The target is a bacterial toxin.

Target sequence: MASTGVHPRVCLRHPELSEDDVLAAWKGVIASSPRLQKDRDEYVAVGFDGNGRLLEMVAVRGANGHWLIYHAMTPPSARTLGELGMGR

Starting nanobody, numbered sequentially along the chain: QVQLVESGGGLVQAGGSLRLSCTASGRTSNIYLVAWFRQAPGKEREFLATVLWSNGNKYYMDSVKGRFTISRDKGKNTVYLQMDSLKPEDTAVYYCTAIDENSIDMSYWGQGTQVTVSS

Modelled complex:
Amino acid sequence: MASTGVHPRVCLRHPELSEDDVLAAWKGVIASSPRLQKDRDEYVAVGFDGNGRLLEMVAVRGANGHWLIYHAMTPPSARTLGELGMGR
Amino acid sequence: QVQLVESGGGLVQAGGSLRLSCTASGRTSNIYLVAWFRQAPGKEREFLATVLWSNGNKYYMDSVKGRFTISRDKGKNTVYLQMDSLKPEDTAVYYCTAIDENSIDMSYWGQGTQVTVSS
Repeated sequence: MASTGVHPRVCLRHPELSEDDVLAAWKGVIASSPRLQKDRDEYVAVGFDGNGRLLEMVAVRGANGHWLIYHAMTPPSARTLGELGMGR
Repeated sequence: QVQLVESGGGLVQAGGSLRLSCTASGRTSNIYLVAWFRQAPGKEREFLATVLWSNGNKYYMDSVKGRFTISRDKGKNTVYLQMDSLKPEDTAVYYCTAIDENSIDMSYWGQGTQVTVSS
């Protein structure tokens, strides 16, 4: 059974975000793109948390199929929005 | 500085349809997106669907794909949520929200409209 975790550094670096906020945004991902990495399965994504904030997230999928979100912030950067086709 | 008003809620039998409207006023030229959320009694608010204002791209949660359709009318500053094949589980207060392109970390919320689906 695959699960999703949030790396502890995310909320330490971004105390305005809780783990629950990030997990809600992960369930509510509206756009995502893989990053071509030779040694890991990494995705950038944008999704809505339960408070209506748009979060950017970066996650890796481990060999066991579990996800680890190691970066999240709000608002998404302009670069991330552009990469995902959500730019202005 | 955007005001949103939802309308179109009501009581409907299971299997029925409703069309919700969300009309924006004020400084609407800077809208980045409009989204629909809902909150059922005793549950957390959940995202349903969104439309990007400039290009009209639409995104849906899997739970409503195929049943709900979001659309916009830029001339009327209005976003619609067409809800078909309604189930009692869809009973909730429905909210629209807008994100401003100059403050993407801030959302404007309407007051909500009640949708009740009877069995």

Every structure and every effect on binding described here is a computer model's prediction, perhaps a fair guess but never a measurement.

The first step, N57Y in the nanobody's CDR2, brought a large predicted loss. N57 had only grazed the target's G85, yet with tyrosine there the model could no longer place the binder reliably. So faint a contact does little to explain the result, though a rigid ring may be hard to fit at this edge of the interface. The starting design remained the current lead.

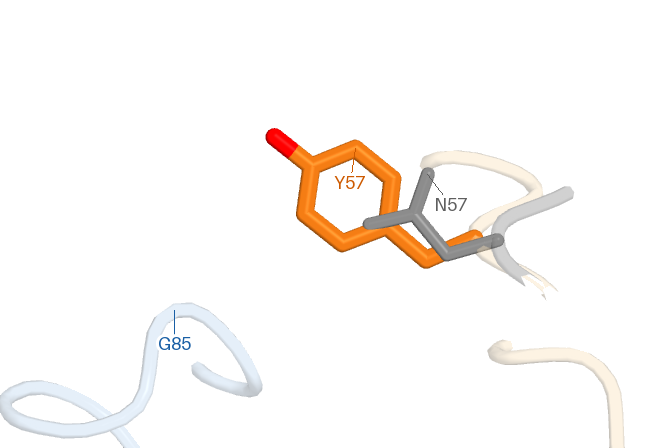
N57Y beside the target's G85, with the old side chain in gray, the new one in orange and target residues in blue. Dashes in these pictures mark polar contacts in a single prediction; a bond that most other predictions lack is treated as absent in the text.

With Y32R+L33F in CDR1, predicted affinity was far lower. In the current lead, Y32 hydrogen-bonded to the backbone of the target's M86 and lay against its R88, while L33 rested on the target's F48. The variant had no dependable binding position. Arginine could have set one positive charge beside another, and phenylalanine could have crowded F48, but their effects could not be separated.

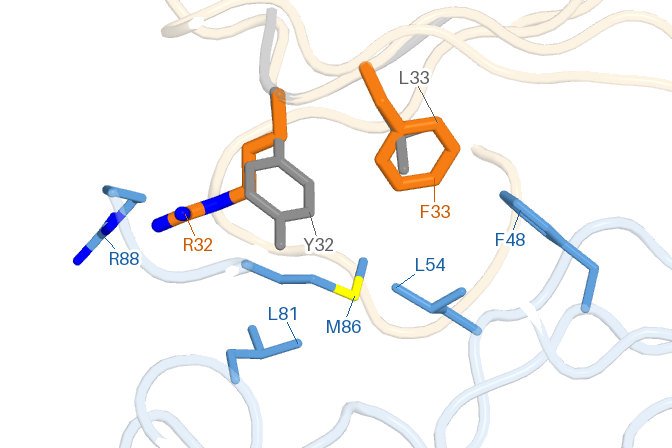
Y32R+L33F, overlaid on the current lead's pose, with target residues F48, L54, L81, M86 and R88.

N102Y+I104L in CDR3 left predicted affinity about where it was. Neither asparagine nor tyrosine at 102 made lasting contact with the toxin, and leucine at 104 leaned on the target's P75 just as isoleucine had. The pair was not kept.

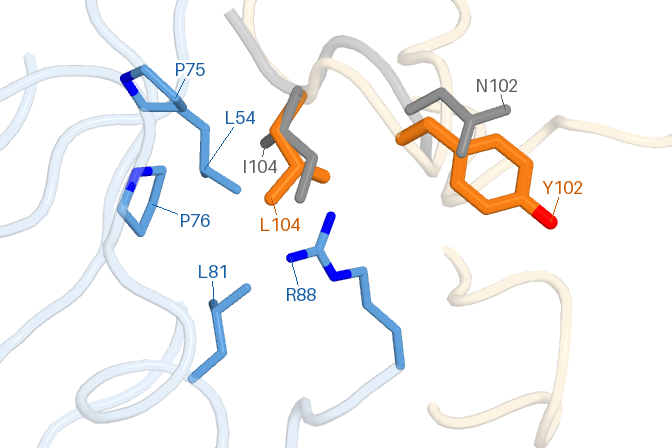
N102Y+I104L near the target's L54, P75, P76, L81 and R88.

Further along CDR3, D105E+S107Q made no appreciable difference to predicted binding. The longer glutamate gave up the contact D105 had with the target's P75, while glutamine preserved serine's hydrogen bond to the backbone of the target's G52. Both side chains at 107 can donate such a bond, which may be why they behaved alike. The current lead stayed.

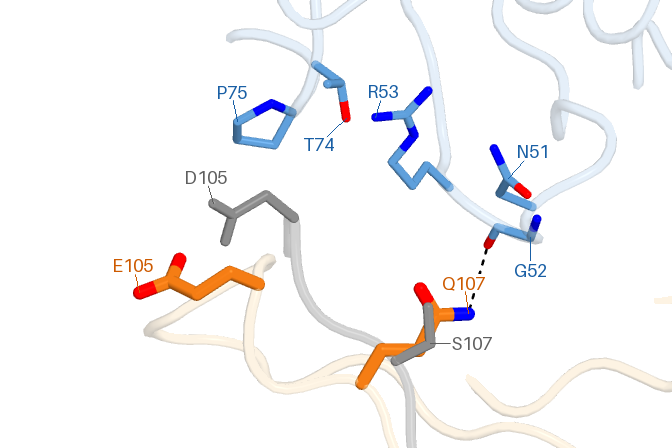
D105E+S107Q with the target's N51, G52, R53, T74 and P75.

L33W, on its own, caused a large predicted loss. Leucine had been one of several binder side chains gathered around the target's F48, along with A35, F37, F47, T50 and I99. With tryptophan in that cluster, no reliable complex emerged. The likely reason is space: tryptophan is hydrophobic too, but its double ring needs much more room.

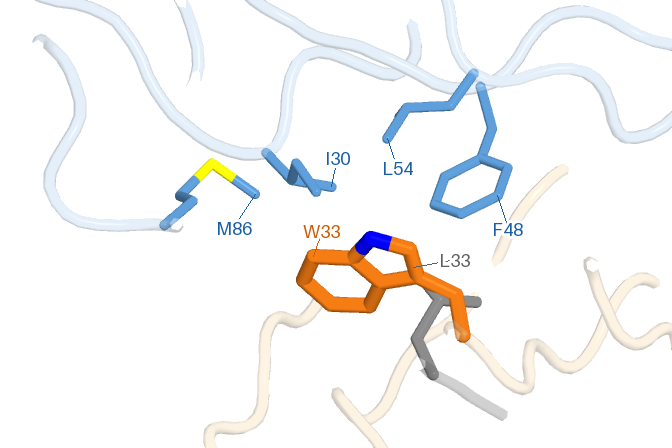
L33W among the target's I30, F48, L54 and M86.

Predicted affinity was also far lower for L33W+T50F. L33 and the CDR2 residue T50 had both touched the target's F48, and enlarging them together left the binder's placement uncertain. Since L33W alone had done as much, this step said little about phenylalanine at 50, except that it offered no rescue.

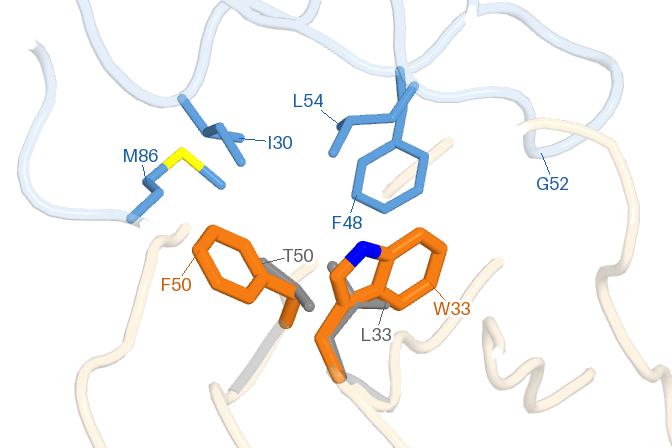
L33W+T50F, overlaid on the current lead's pose, with target residues I30, F48, G52, L54 and M86.

I99L+S107P in CDR3 produced a predicted gain. Where I99 had sat against the target's F48, leucine only brushed F48, G52 and L54. Proline gave up serine's hydrogen bond and instead nestled against G52. Nearby, the binder's D105 picked up the target's T74, and its framework residue W109 reached the target's N51.

Glycine has no side chain, so it leaves a stretch of backbone open for a ring to lie on, and proline also stiffens the loop that carries it. Either property could have helped, as could leucine's different shape, but neither replacement was tried alone. Both went forward in the new lead.

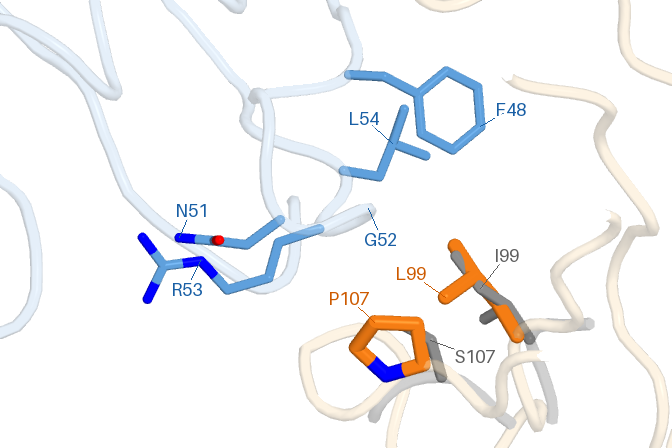
I99L+S107P with the target's F48, N51, G52, R53 and L54.

Y32I+P107T came with a large predicted loss, and the current lead held. The binder's Y32 had engaged the target's M86 and R88, and its P107 had covered the target's G52. Without them, the model found no convincing arrangement. Isoleucine has neither tyrosine's hydroxyl nor its flat ring, and threonine lacks proline's rigidity, so either side of the interface may have suffered.

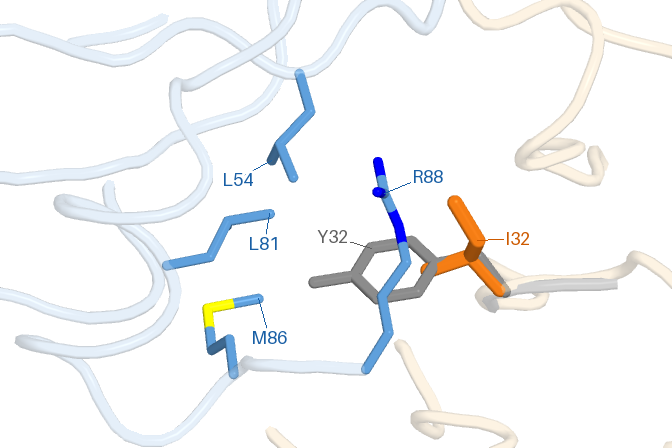
Y32I, overlaid on the current lead's pose, with target residues L54, L81, M86 and R88.

I104L alone gave a predicted gain and joined the current lead. Isoleucine had been touching the target's L54 and P75. Leucine lay across both P75 and P76, and its backbone formed a hydrogen bond with the backbone of L54. The binder's D105 also came up against the target's R53.

Isoleucine branches right next to the backbone, whereas leucine branches a carbon further out, which may have let the loop settle closer. The same replacement had shown no benefit alongside N102Y, before I99L+S107P was in place, so its value seemed to depend on the rest of CDR3.

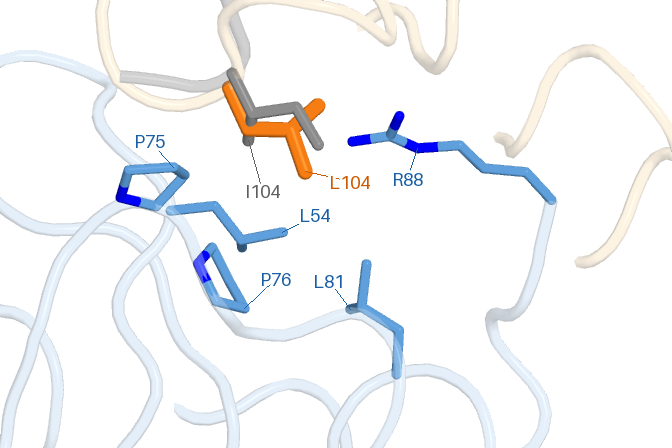
I104L near the target's L54, P75, P76, L81 and R88.

For Y32T+L33I, predicted affinity was lower. Threonine at 32 lost tyrosine's hold on the target's M86 and R88, while isoleucine at 33 still met F48. New contacts appeared elsewhere, with the binder's F47, T50 and M61 touching the target's G28, I30 and K27 respectively, but they did not make up the difference. The missing tyrosine was the more obvious suspect, although L33I could not be cleared. Neither was kept.

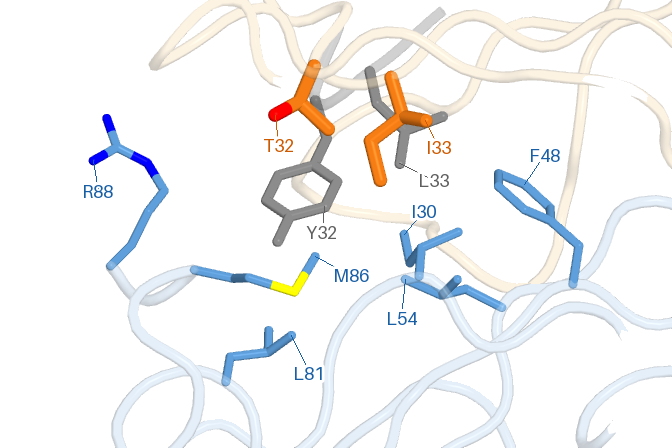
Y32T+L33I with the target's I30, F48, L54, L81, M86 and R88.

Predicted binding held steady with N57K+D105S, so the current lead was unchanged. Lysine skimmed the target's G85 as asparagine had. Serine at 105 kept the target's T74 and P75 but not R53, and the binder's L104 lost both its backbone bond to L54 and its contact with P76. That these could go at no clear cost suggested that they were not the whole explanation for leucine's earlier gain.

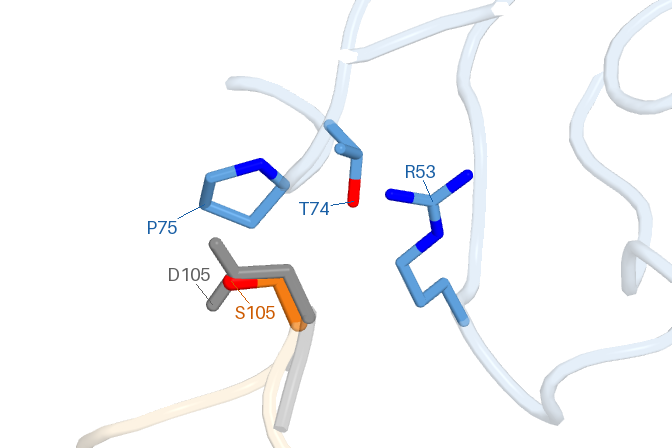
D105S beside the target's R53, T74 and P75.

N57K by itself was likewise neutral in the prediction and was set aside. The glancing contact with the target's G85 persisted, and the binder's D105 slipped away from the target's R53 without evident penalty. Position 57 could therefore take a long, flexible side chain, perhaps because lysine can bend out of the way where tyrosine's ring could not.

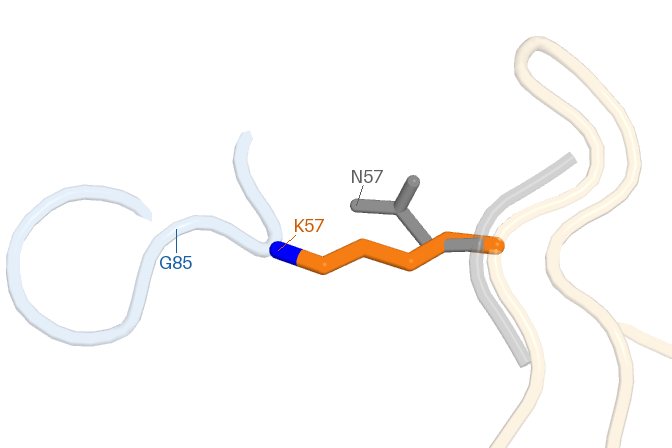
N57K next to the target's G85.

N102E brought neither a predicted gain nor a loss, and was not carried forward. A negative charge might seem a good match for the target's nearby R88, but glutamate, like asparagine and tyrosine before it, found no consistent partner on the toxin.

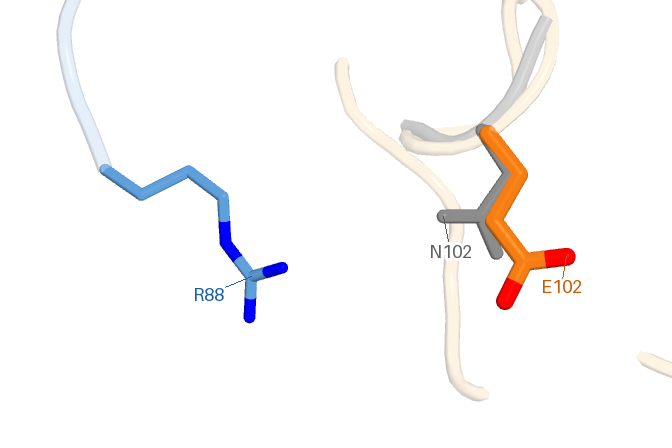
N102E and the target's R88.

Predicted affinity fell sharply with L99D+L104I. The binder's L99 had been lightly touching the target's F48, G52 and L54, and L104 had been engaging L54, P75 and P76. The variant could not be positioned with any confidence. Isoleucine at 104 had supported a complex in earlier leads, which pointed to aspartate as the bigger problem, presumably because burying a charge beside hydrophobic residues is costly. It was not tested alone, however.

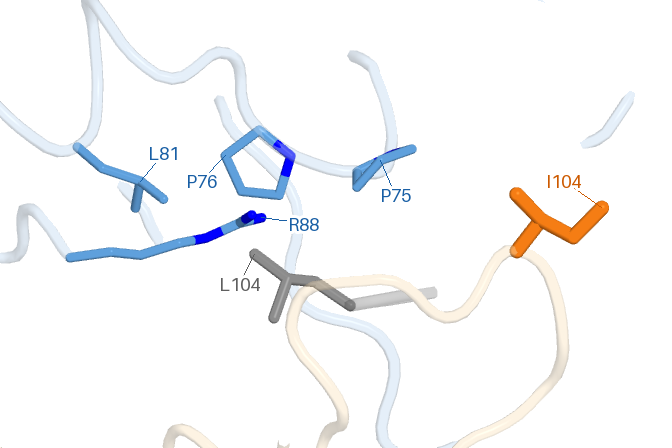
L104I, overlaid on the current lead's pose, with target residues P75, P76, L81 and R88.

L104V resulted in a predicted loss. Valine retained the target's P75 but lost P76 and the backbone bond to L54, and the binder's D105 parted from the target's R53. Valine is shorter than leucine and, like isoleucine, branches next to the backbone. Both fared worse than leucine in this version of the loop, suggesting that reach and shape mattered beyond hydrophobicity. Leucine stayed.

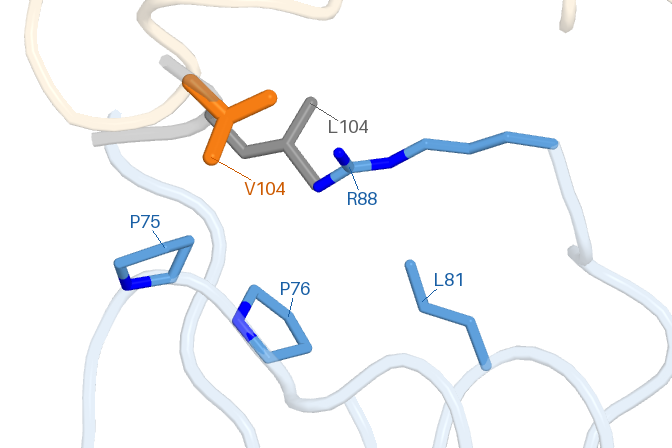
L104V near the target's P75, P76, L81 and R88.

Y32N lowered predicted affinity and was not adopted. Asparagine made no lasting contact where tyrosine had held the target's M86 and R88. The binder's L52 also lost M86, and its D105 lost R53. Fresh contacts from the binder's L33, F37 and T50 to the target's L54, G50 and I30, respectively, did not compensate. This step isolated position 32: asparagine can form hydrogen bonds, but it apparently lacked the length and broad ring needed here.

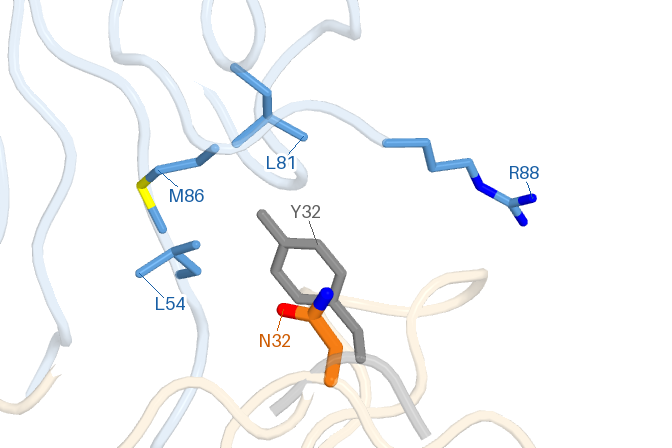
Y32N with the target's L54, L81, M86 and R88.

The best design overall carried I99L+I104L+S107P, all in CDR3. Its predicted affinity was far higher than that of the starting nanobody, and the model was moderately confident of its interface.

Final sequence: QVQLVESGGGLVQAGGSLRLSCTASGRTSNIYLVAWFRQAPGKEREFLATVLWSNGNKYYMDSVKGRFTISRDKGKNTVYLQMDSLKPEDTAVYYCTALDENSLDMPYWGQGTQVTVSS

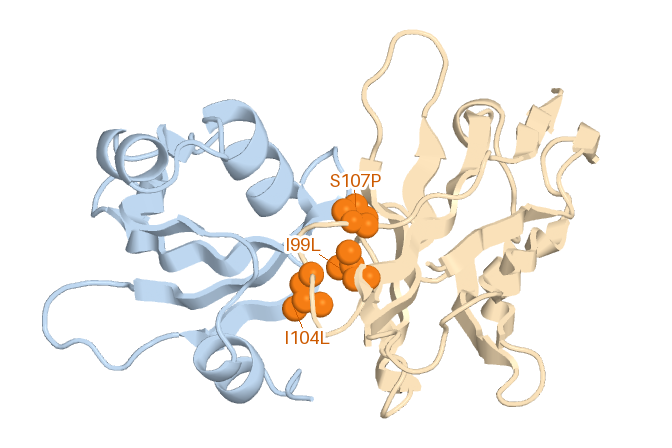
The final complex, with the target in pale blue, the binder in pale orange and the side chains that differ from the start as orange spheres.

For this toxin, the predictions favor a close, largely hydrophobic fit around the target's F48, supplied by the binder's L33, A35, F37, F47 and T50. Beside it, the binder's F47 and Y59 cover the target's I30. Toward the target's M86 and R88, they favor tyrosine at binder position 32, with its ring and its hydrogen bond to the backbone, supported by L52 and E101. In CDR3 they favor leucine at 104 against the target's P75 and P76, together with the pairing of leucine at 99 and proline at 107, where the proline joins F37 and W109 over the target's G52.

Binder positions 102 and 105 tolerated the alternatives tried, as 57 tolerated lysine, but none of those variants offered a predicted gain. The predictions argue against replacing Y32, putting large aromatics at 33 or tyrosine at 57, and using valine or isoleucine at 104 in the final loop. Less certainly, they also argue against a charge at 99 beside the target's hydrophobic patch.